# Reading a minibinder interface on a DUF1232 protein

A phenylalanine in a proline-flanked, greasy loop is the landmark of this site. The target, a DUF1232 domain-containing protein from the FCB group of bacteria, also presents helices rich in nonpolar side chains and arginines. The binder is an 85-residue minibinder with two helices.

Target sequence: MRRSGSTMRRRLVRIFDRGRETIDQEGIRSALHRAGRTIGELERKGIPDVLRKIWEDVRDMYALLRDSLAGRYSVPFRTIAAIAVTLLYLANPLDLIPDFIPGVGYIDDVFIVTLCLRFIATDLQAYRRWRSKQEGAEGS

Starting binder: DDDDDDDDDEERQRRIFALFAALIEIFKEDFRELYREFVRRVARARARGGNPRVIERLFRRFIAEYREEALENYDEFMEFVREED

This is the structural model for those sequences.
Amino acid sequence: MRRSGSTMRRRLVRIFDRGRETIDQEGIRSALHRAGRTIGELERKGIPDVLRKIWEDVRDMYALLRDSLAGRYSVPFRTIAAIAVTLLYLANPLDLIPDFIPGVGYIDDVFIVTLCLRFIATDLQAYRRWRSKQEGAEGS
Amino acid sequence: DDDDDDDDDEERQRRIFALFAALIEIFKEDFRELYREFVRRVARARARGGNPRVIERLFRRFIAEYREEALENYDEFMEFVREED
Repeated sequence: MRRSGSTMRRRLVRIFDRGRETIDQEGIRSALHRAGRTIGELERKGIPDVLRKIWEDVRDMYALLRDSLAGRYSVPFRTIAAIAVTLLYLANPLDLIPDFIPGVGYIDDVFIVTLCLRFIATDLQAYRRWRSKQEGAEGS
Repeated sequence: DDDDDDDDDEERQRRIFALFAALIEIFKEDFRELYREFVRRVARARARGGNPRVIERLFRRFIAEYREEALENYDEFMEFVREED
């Protein structure tokens, strides 16, 4: 099988090699800010039905990114990058031709978030345990 | 400590972030293309009476095709992330 998959791999590598010059930590901080705004807007306007099942996970991904960037919790950079890019994707949903299925513009978001959750599963689980202990320690 | 370690970490981080960003653009392209085809197929089905079972099958086909393509790209992504560690 050396069809569109190989072409996409070559494209991916090419984009990576050419795009390296301008991407930095400022882009990740921008992701946190924009994600916070988008999460707030969706919670205020009403969370689309298709996103409802994963919304707790989205908030936890955001919290993990925030605590990591603040230096309060440490994860590998690949986890930070995965979360940041995924939340940026959620913040910029596709402009689809008029949809006749409510929330269809978020279906790919659900799948992408699901892939991210699989990728970061161990780190997210550890973070949730750590955060739970922090809340208990405050009770002391 | 030494500046070489800091520069190498920043370069590696930039590379990893760019790889994720590029992958997401590929996901967007694939979804957009498959969605346009799905919309066209639904329009044809509606012109033929709009059988709900046919439209449901078209939606499931669209989702399945996107899932297959995204998983393939995800596998390639995992390979690149593993190599960058």

That landmark is target F100, met by binder F38, V39 and V42. All structures and binding effects here are predicted by computation, not measured in a laboratory. Mutations always refer to the binder, and each mutant is compared with the template, the best design so far.

## Q13R + D85E

Predicted affinity is essentially unchanged. R13 lies against target F77 as glutamine did, and E85 preserves the salt bridge to target R78. Each new side chain seems to do its predecessor's job, and the starting design remains the template.

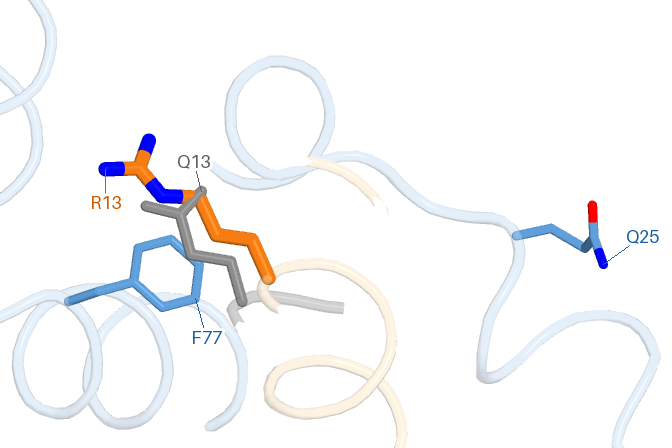
Q13R near target Q25 and F77, with the old side chain gray, the new one orange and target residues blue. Here and below, any dashes link polar atoms that lie close in one sampled model; the text follows the consensus of the predictions, so the two can differ.

## F20V + Y66T

This mutant is expected to be a much weaker binder, and it cannot be placed reliably on the target. In the template, F20 rests on target A81, A82, V85 and F119, while Y66 meets target D108. Small, branched replacements probably leave gaps, though either could be responsible.

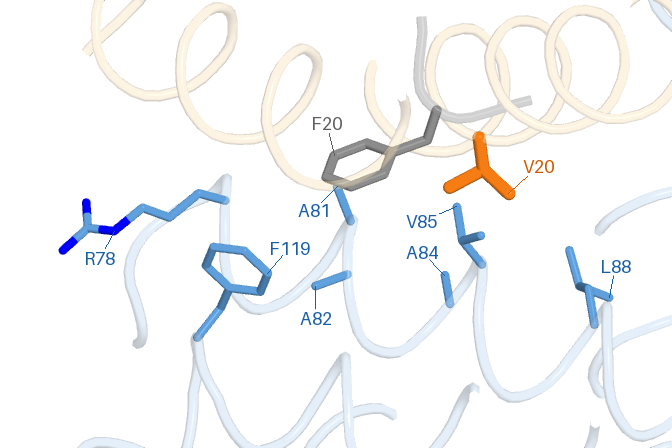
F20V near target A81, A82, V85 and F119.

## V42I

The modelled interface holds level. V42 touches target F100, whereas isoleucine finds no lasting partner. This peripheral contact apparently matters little by itself.

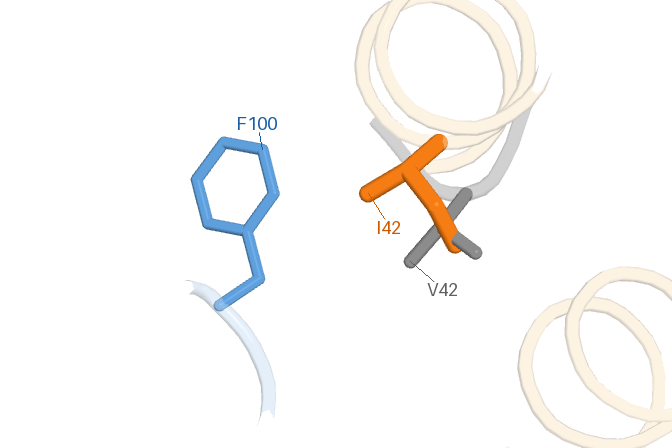
V42I beside target F100.

## Y35L

No real change in affinity is predicted. The tyrosine ring leans on target L96, while leucine only grazes target L94, L96 and V104. A smaller nonpolar group seems adequate beside this greasy loop.

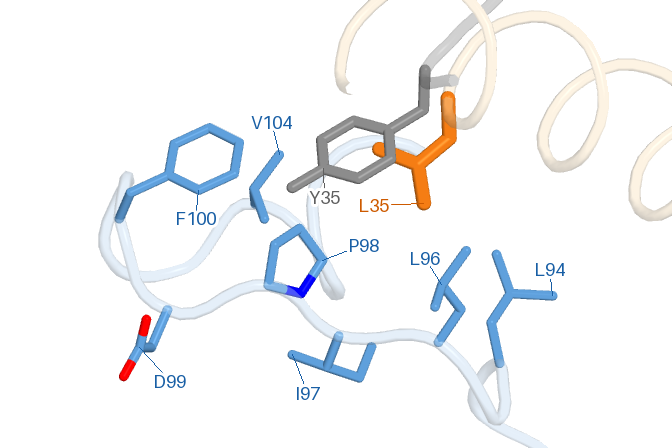
Y35L near target L94, L96 and V104.

## E11L

Predicted affinity stays about where it was. Neither glutamate nor leucine holds a contact with the target, so the added nonpolar surface presumably has nothing to cover.

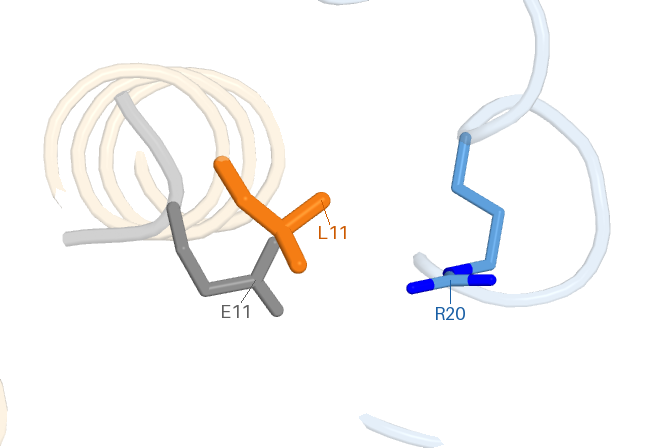
E11L near target R20.

## R14D + V39I

The mutant is expected to bind much like the template. Position 14 brushes target I23 with either charge, and I39 gives up valine's contact with target F100. Binder E29 gains a salt bridge to target R14, without net benefit.

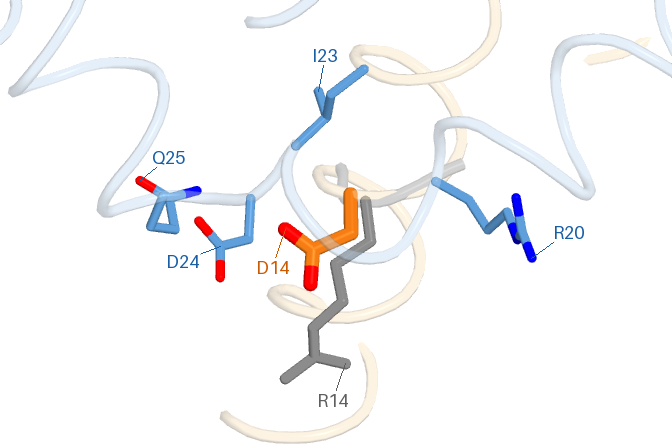
R14D near target R20, I23 and D24.

## I16M + K28Y

Predicted affinity decreases, and the binding pose becomes uncertain. In the template, I16 sits against target F77 and R78, and K28 lies along target Y89 and L94. A rigid ring may fit poorly where flexible lysine lay, but methionine could equally be the cause.

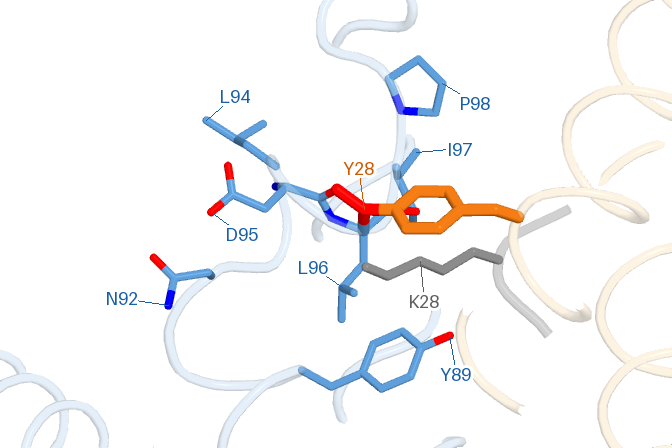
K28Y near target Y89 and L94.

## Y35N + F38W

The modelled interface deteriorates, leaving no dependable pose. Y35 originally covers target L96, and F38 meets target F100 and I101. Asparagine may be too polar for a position that tolerates leucine, or tryptophan too bulky for its place.

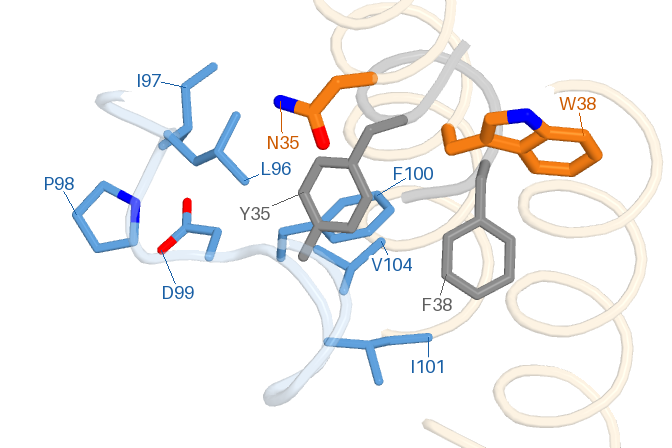
Y35N + F38W near target L96, F100 and I101.

## E76Y

This mutation is predicted to be neutral. Glutamate only skims target G5 and M8, whereas tyrosine hydrogen-bonds to target R9 and lies against it and target L12. The contacts do not explain why this closer engagement brings no gain.

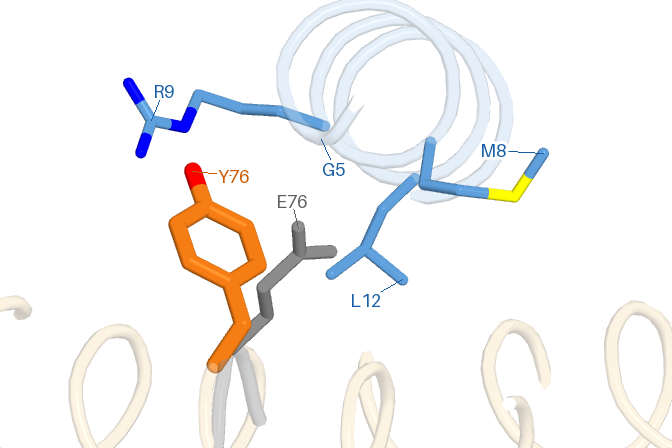
E76Y near target G5, M8, R9 and L12.

## R67E + Y74Q

Predicted affinity hardly moves. Position 67 keeps touching target F111 despite the reversed charge. Q74 retains tyrosine's contact with target L115 and adds hydrogen bonds to target T114, R118 and the F111 backbone, perhaps compensating for the missing ring. The template is still the starting design.

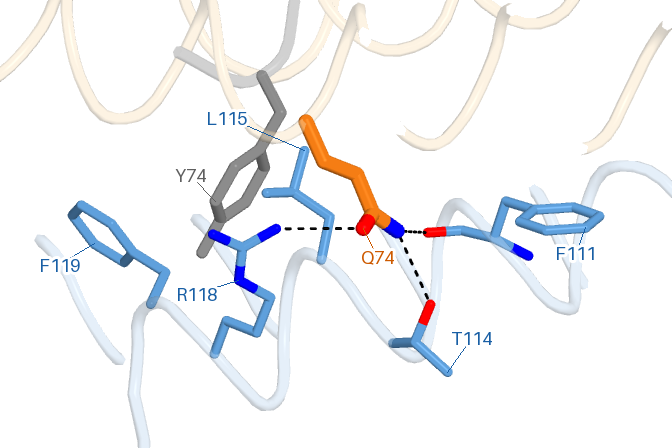
Y74Q near target F111, T114, L115 and R118.

## R15T

Predicted affinity increases. R15 rests on target F16 but brings its positive charge close to target R20. Threonine has little contact with that phenylalanine, yet it is uncharged, so relief of repulsion is the likely benefit. Binder V39 also gains contact with target P98. R15T enters the template.

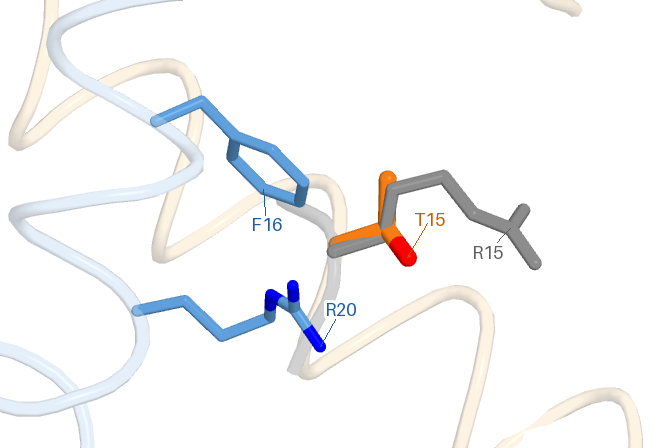
R15T near target F16 and R20.

## F17M + L71D

The pair is expected to enhance affinity. M17 keeps phenylalanine's partners, target I23, I28, F77, A81 and V85. D71 trades leucine's contact with target F111 for a salt bridge to target R118, and binder K28 pairs with target D108. Better charge matching is a plausible reason, although neither mutation is tested alone. Both are carried forward.

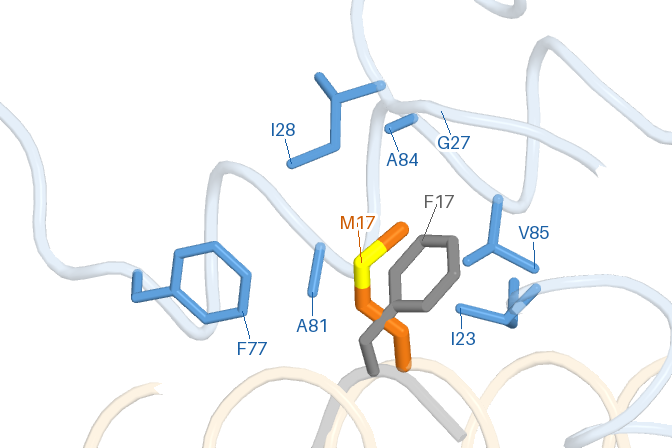
F17M near target I23, I28, F77, A81 and V85.

## A21E + F38W

A weaker binder is predicted. A21 nestles against target G19, I23 and Y89; glutamate keeps only I23, hydrogen-bonding to its backbone. W38 touches target I101 as well as F100. A charged group may suit the snug alanine site poorly, but F38W, also present in an earlier weakened mutant, is suspect too.

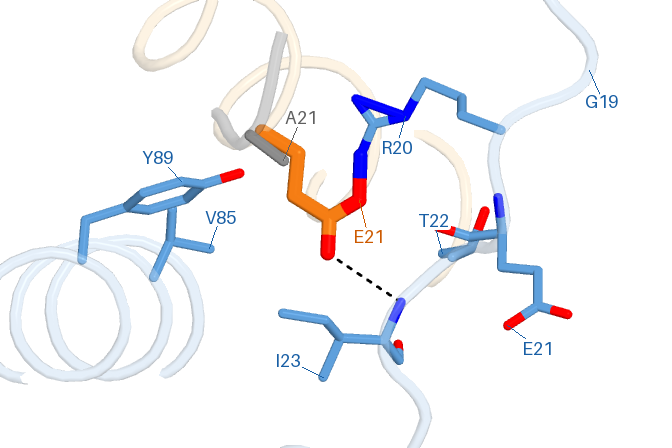
A21E near target G19, I23 and Y89.

## E25Y + Y74H

Predicted affinity decreases sharply, with no trustworthy placement of the binder. Template E25 forms a salt bridge with target R18 and a hydrogen bond with target Y89. Y74 contacts target L115, R118 and the F119 backbone. The earlier tolerance of Q74 points tentatively toward E25Y, though histidine need not behave like glutamine.

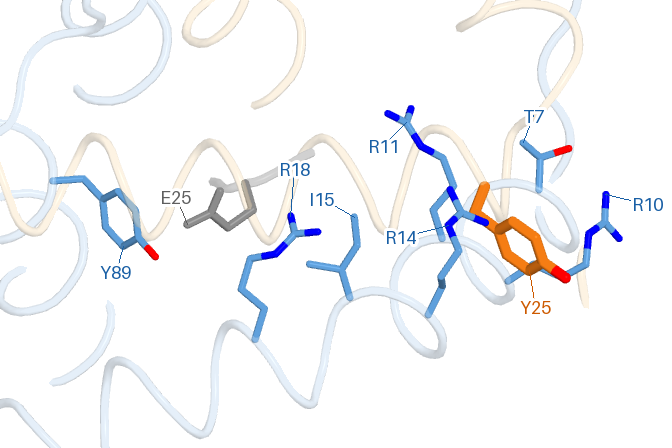
E25Y, laid onto the template's pose, near target I15, R18 and Y89.

## L19F + R32S

These mutations are expected to reduce affinity. F19 adds target L12 to leucine's contact with target F16, while position 32 stays only loosely near target L94. The salt bridge from binder K28 to target D108 disappears, so the larger ring or the lost arginine may shift the fit. The template stands.

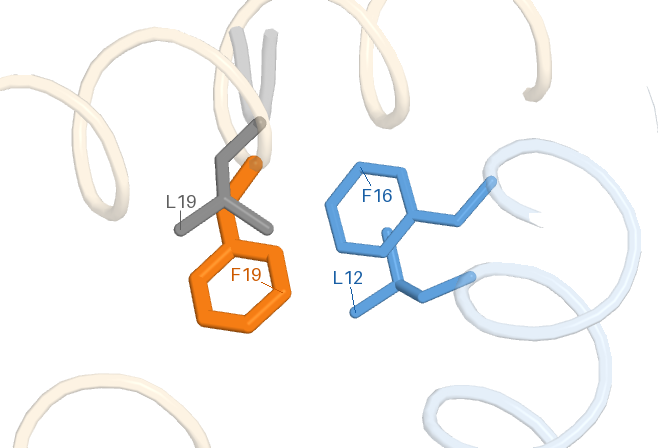
L19F near target L12 and F16.

## M17Y + L23F

The modelled interface improves. Y17 keeps target I23, A81 and V85 but exchanges target I28 and F77 for E21 and T22, a more polar setting that may suit its hydroxyl. F23 settles onto target M8 and L12, which leucine scarcely reaches. Fuller packing probably helps, though the credit cannot be divided. Both join the template.

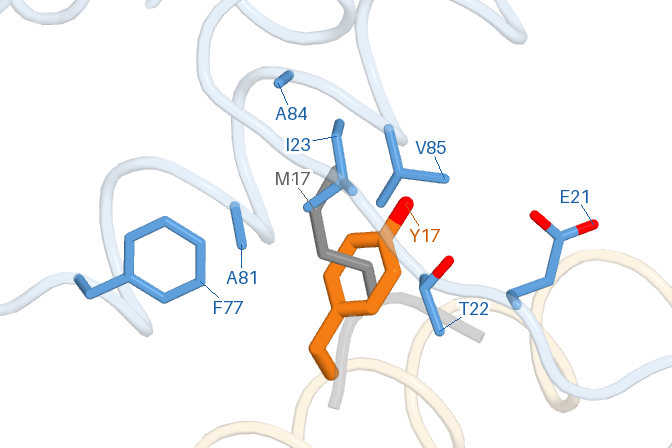
M17Y near target E21, T22, I23, A81 and V85.

## E83R

Predicted affinity is about the same. A salt bridge to target R9 gives way to neighboring positive charges, and binder E25 loses its bridge to target R18 while gaining a hydrogen bond to target Y89. The contacts leave this tolerance unexplained, and E83 is retained.

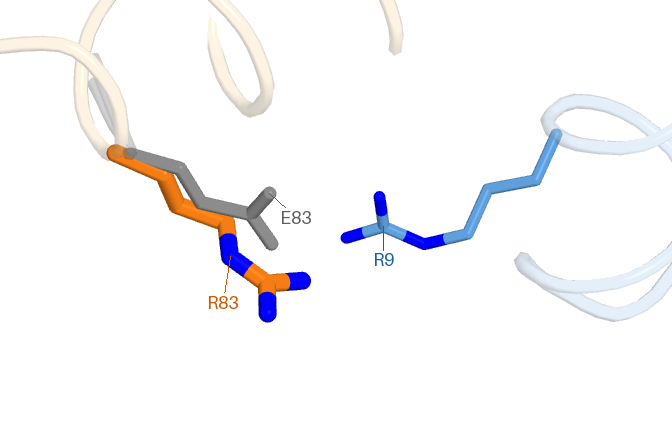
E83R beside target R9.

## What the target asks of a binder

The best design is the template produced by M17Y + L23F. It differs from the start by R15T + F17Y + L23F + L71D and is expected to be a much stronger binder, with a confidently modelled interface.

Best design: DDDDDDDDDEERQRTIYALFAAFIEIFKEDFRELYREFVRRVARARARGGNPRVIERLFRRFIAEYREEADENYDEFMEFVREED

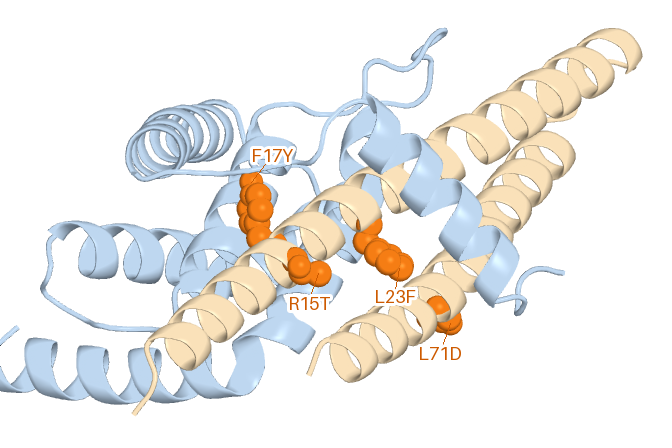
The whole complex, with the target pale blue, the binder pale orange and side chains that differ from the start as orange spheres.

The predictions favor large nonpolar side chains along the center of the first helix. Binder F20, I24 and F27 together cover target V85, I112, L115 and neighbors, flanked by aromatic rings at binder positions 17 and 23. Binder F31, Y35 and F38 meet the target's greasy loop, and Y66 and Y74 hold the helix bearing target F111. Leucine is tolerated at 35, and glutamine at 74 alongside R67E.

Near the target's arginines, the predictions mostly favor neutral or acidic partners. Binder T15 hydrogen-bonds to target R20 in the best design, and E25 pairs with target R18. D71 is retained, but its bridge to target R118 is not evident in that model. Charge appears to matter less at binder positions 11, 14, 67 and 83.

The clearest thing to avoid is arginine at 15. Paired mutations also argue, less directly, against shrinking F20 and Y66, replacing E25 or K28 with a ring, and enlarging L19, A21 or F38. Added bulk or extra contacts alone do not ensure higher predicted affinity.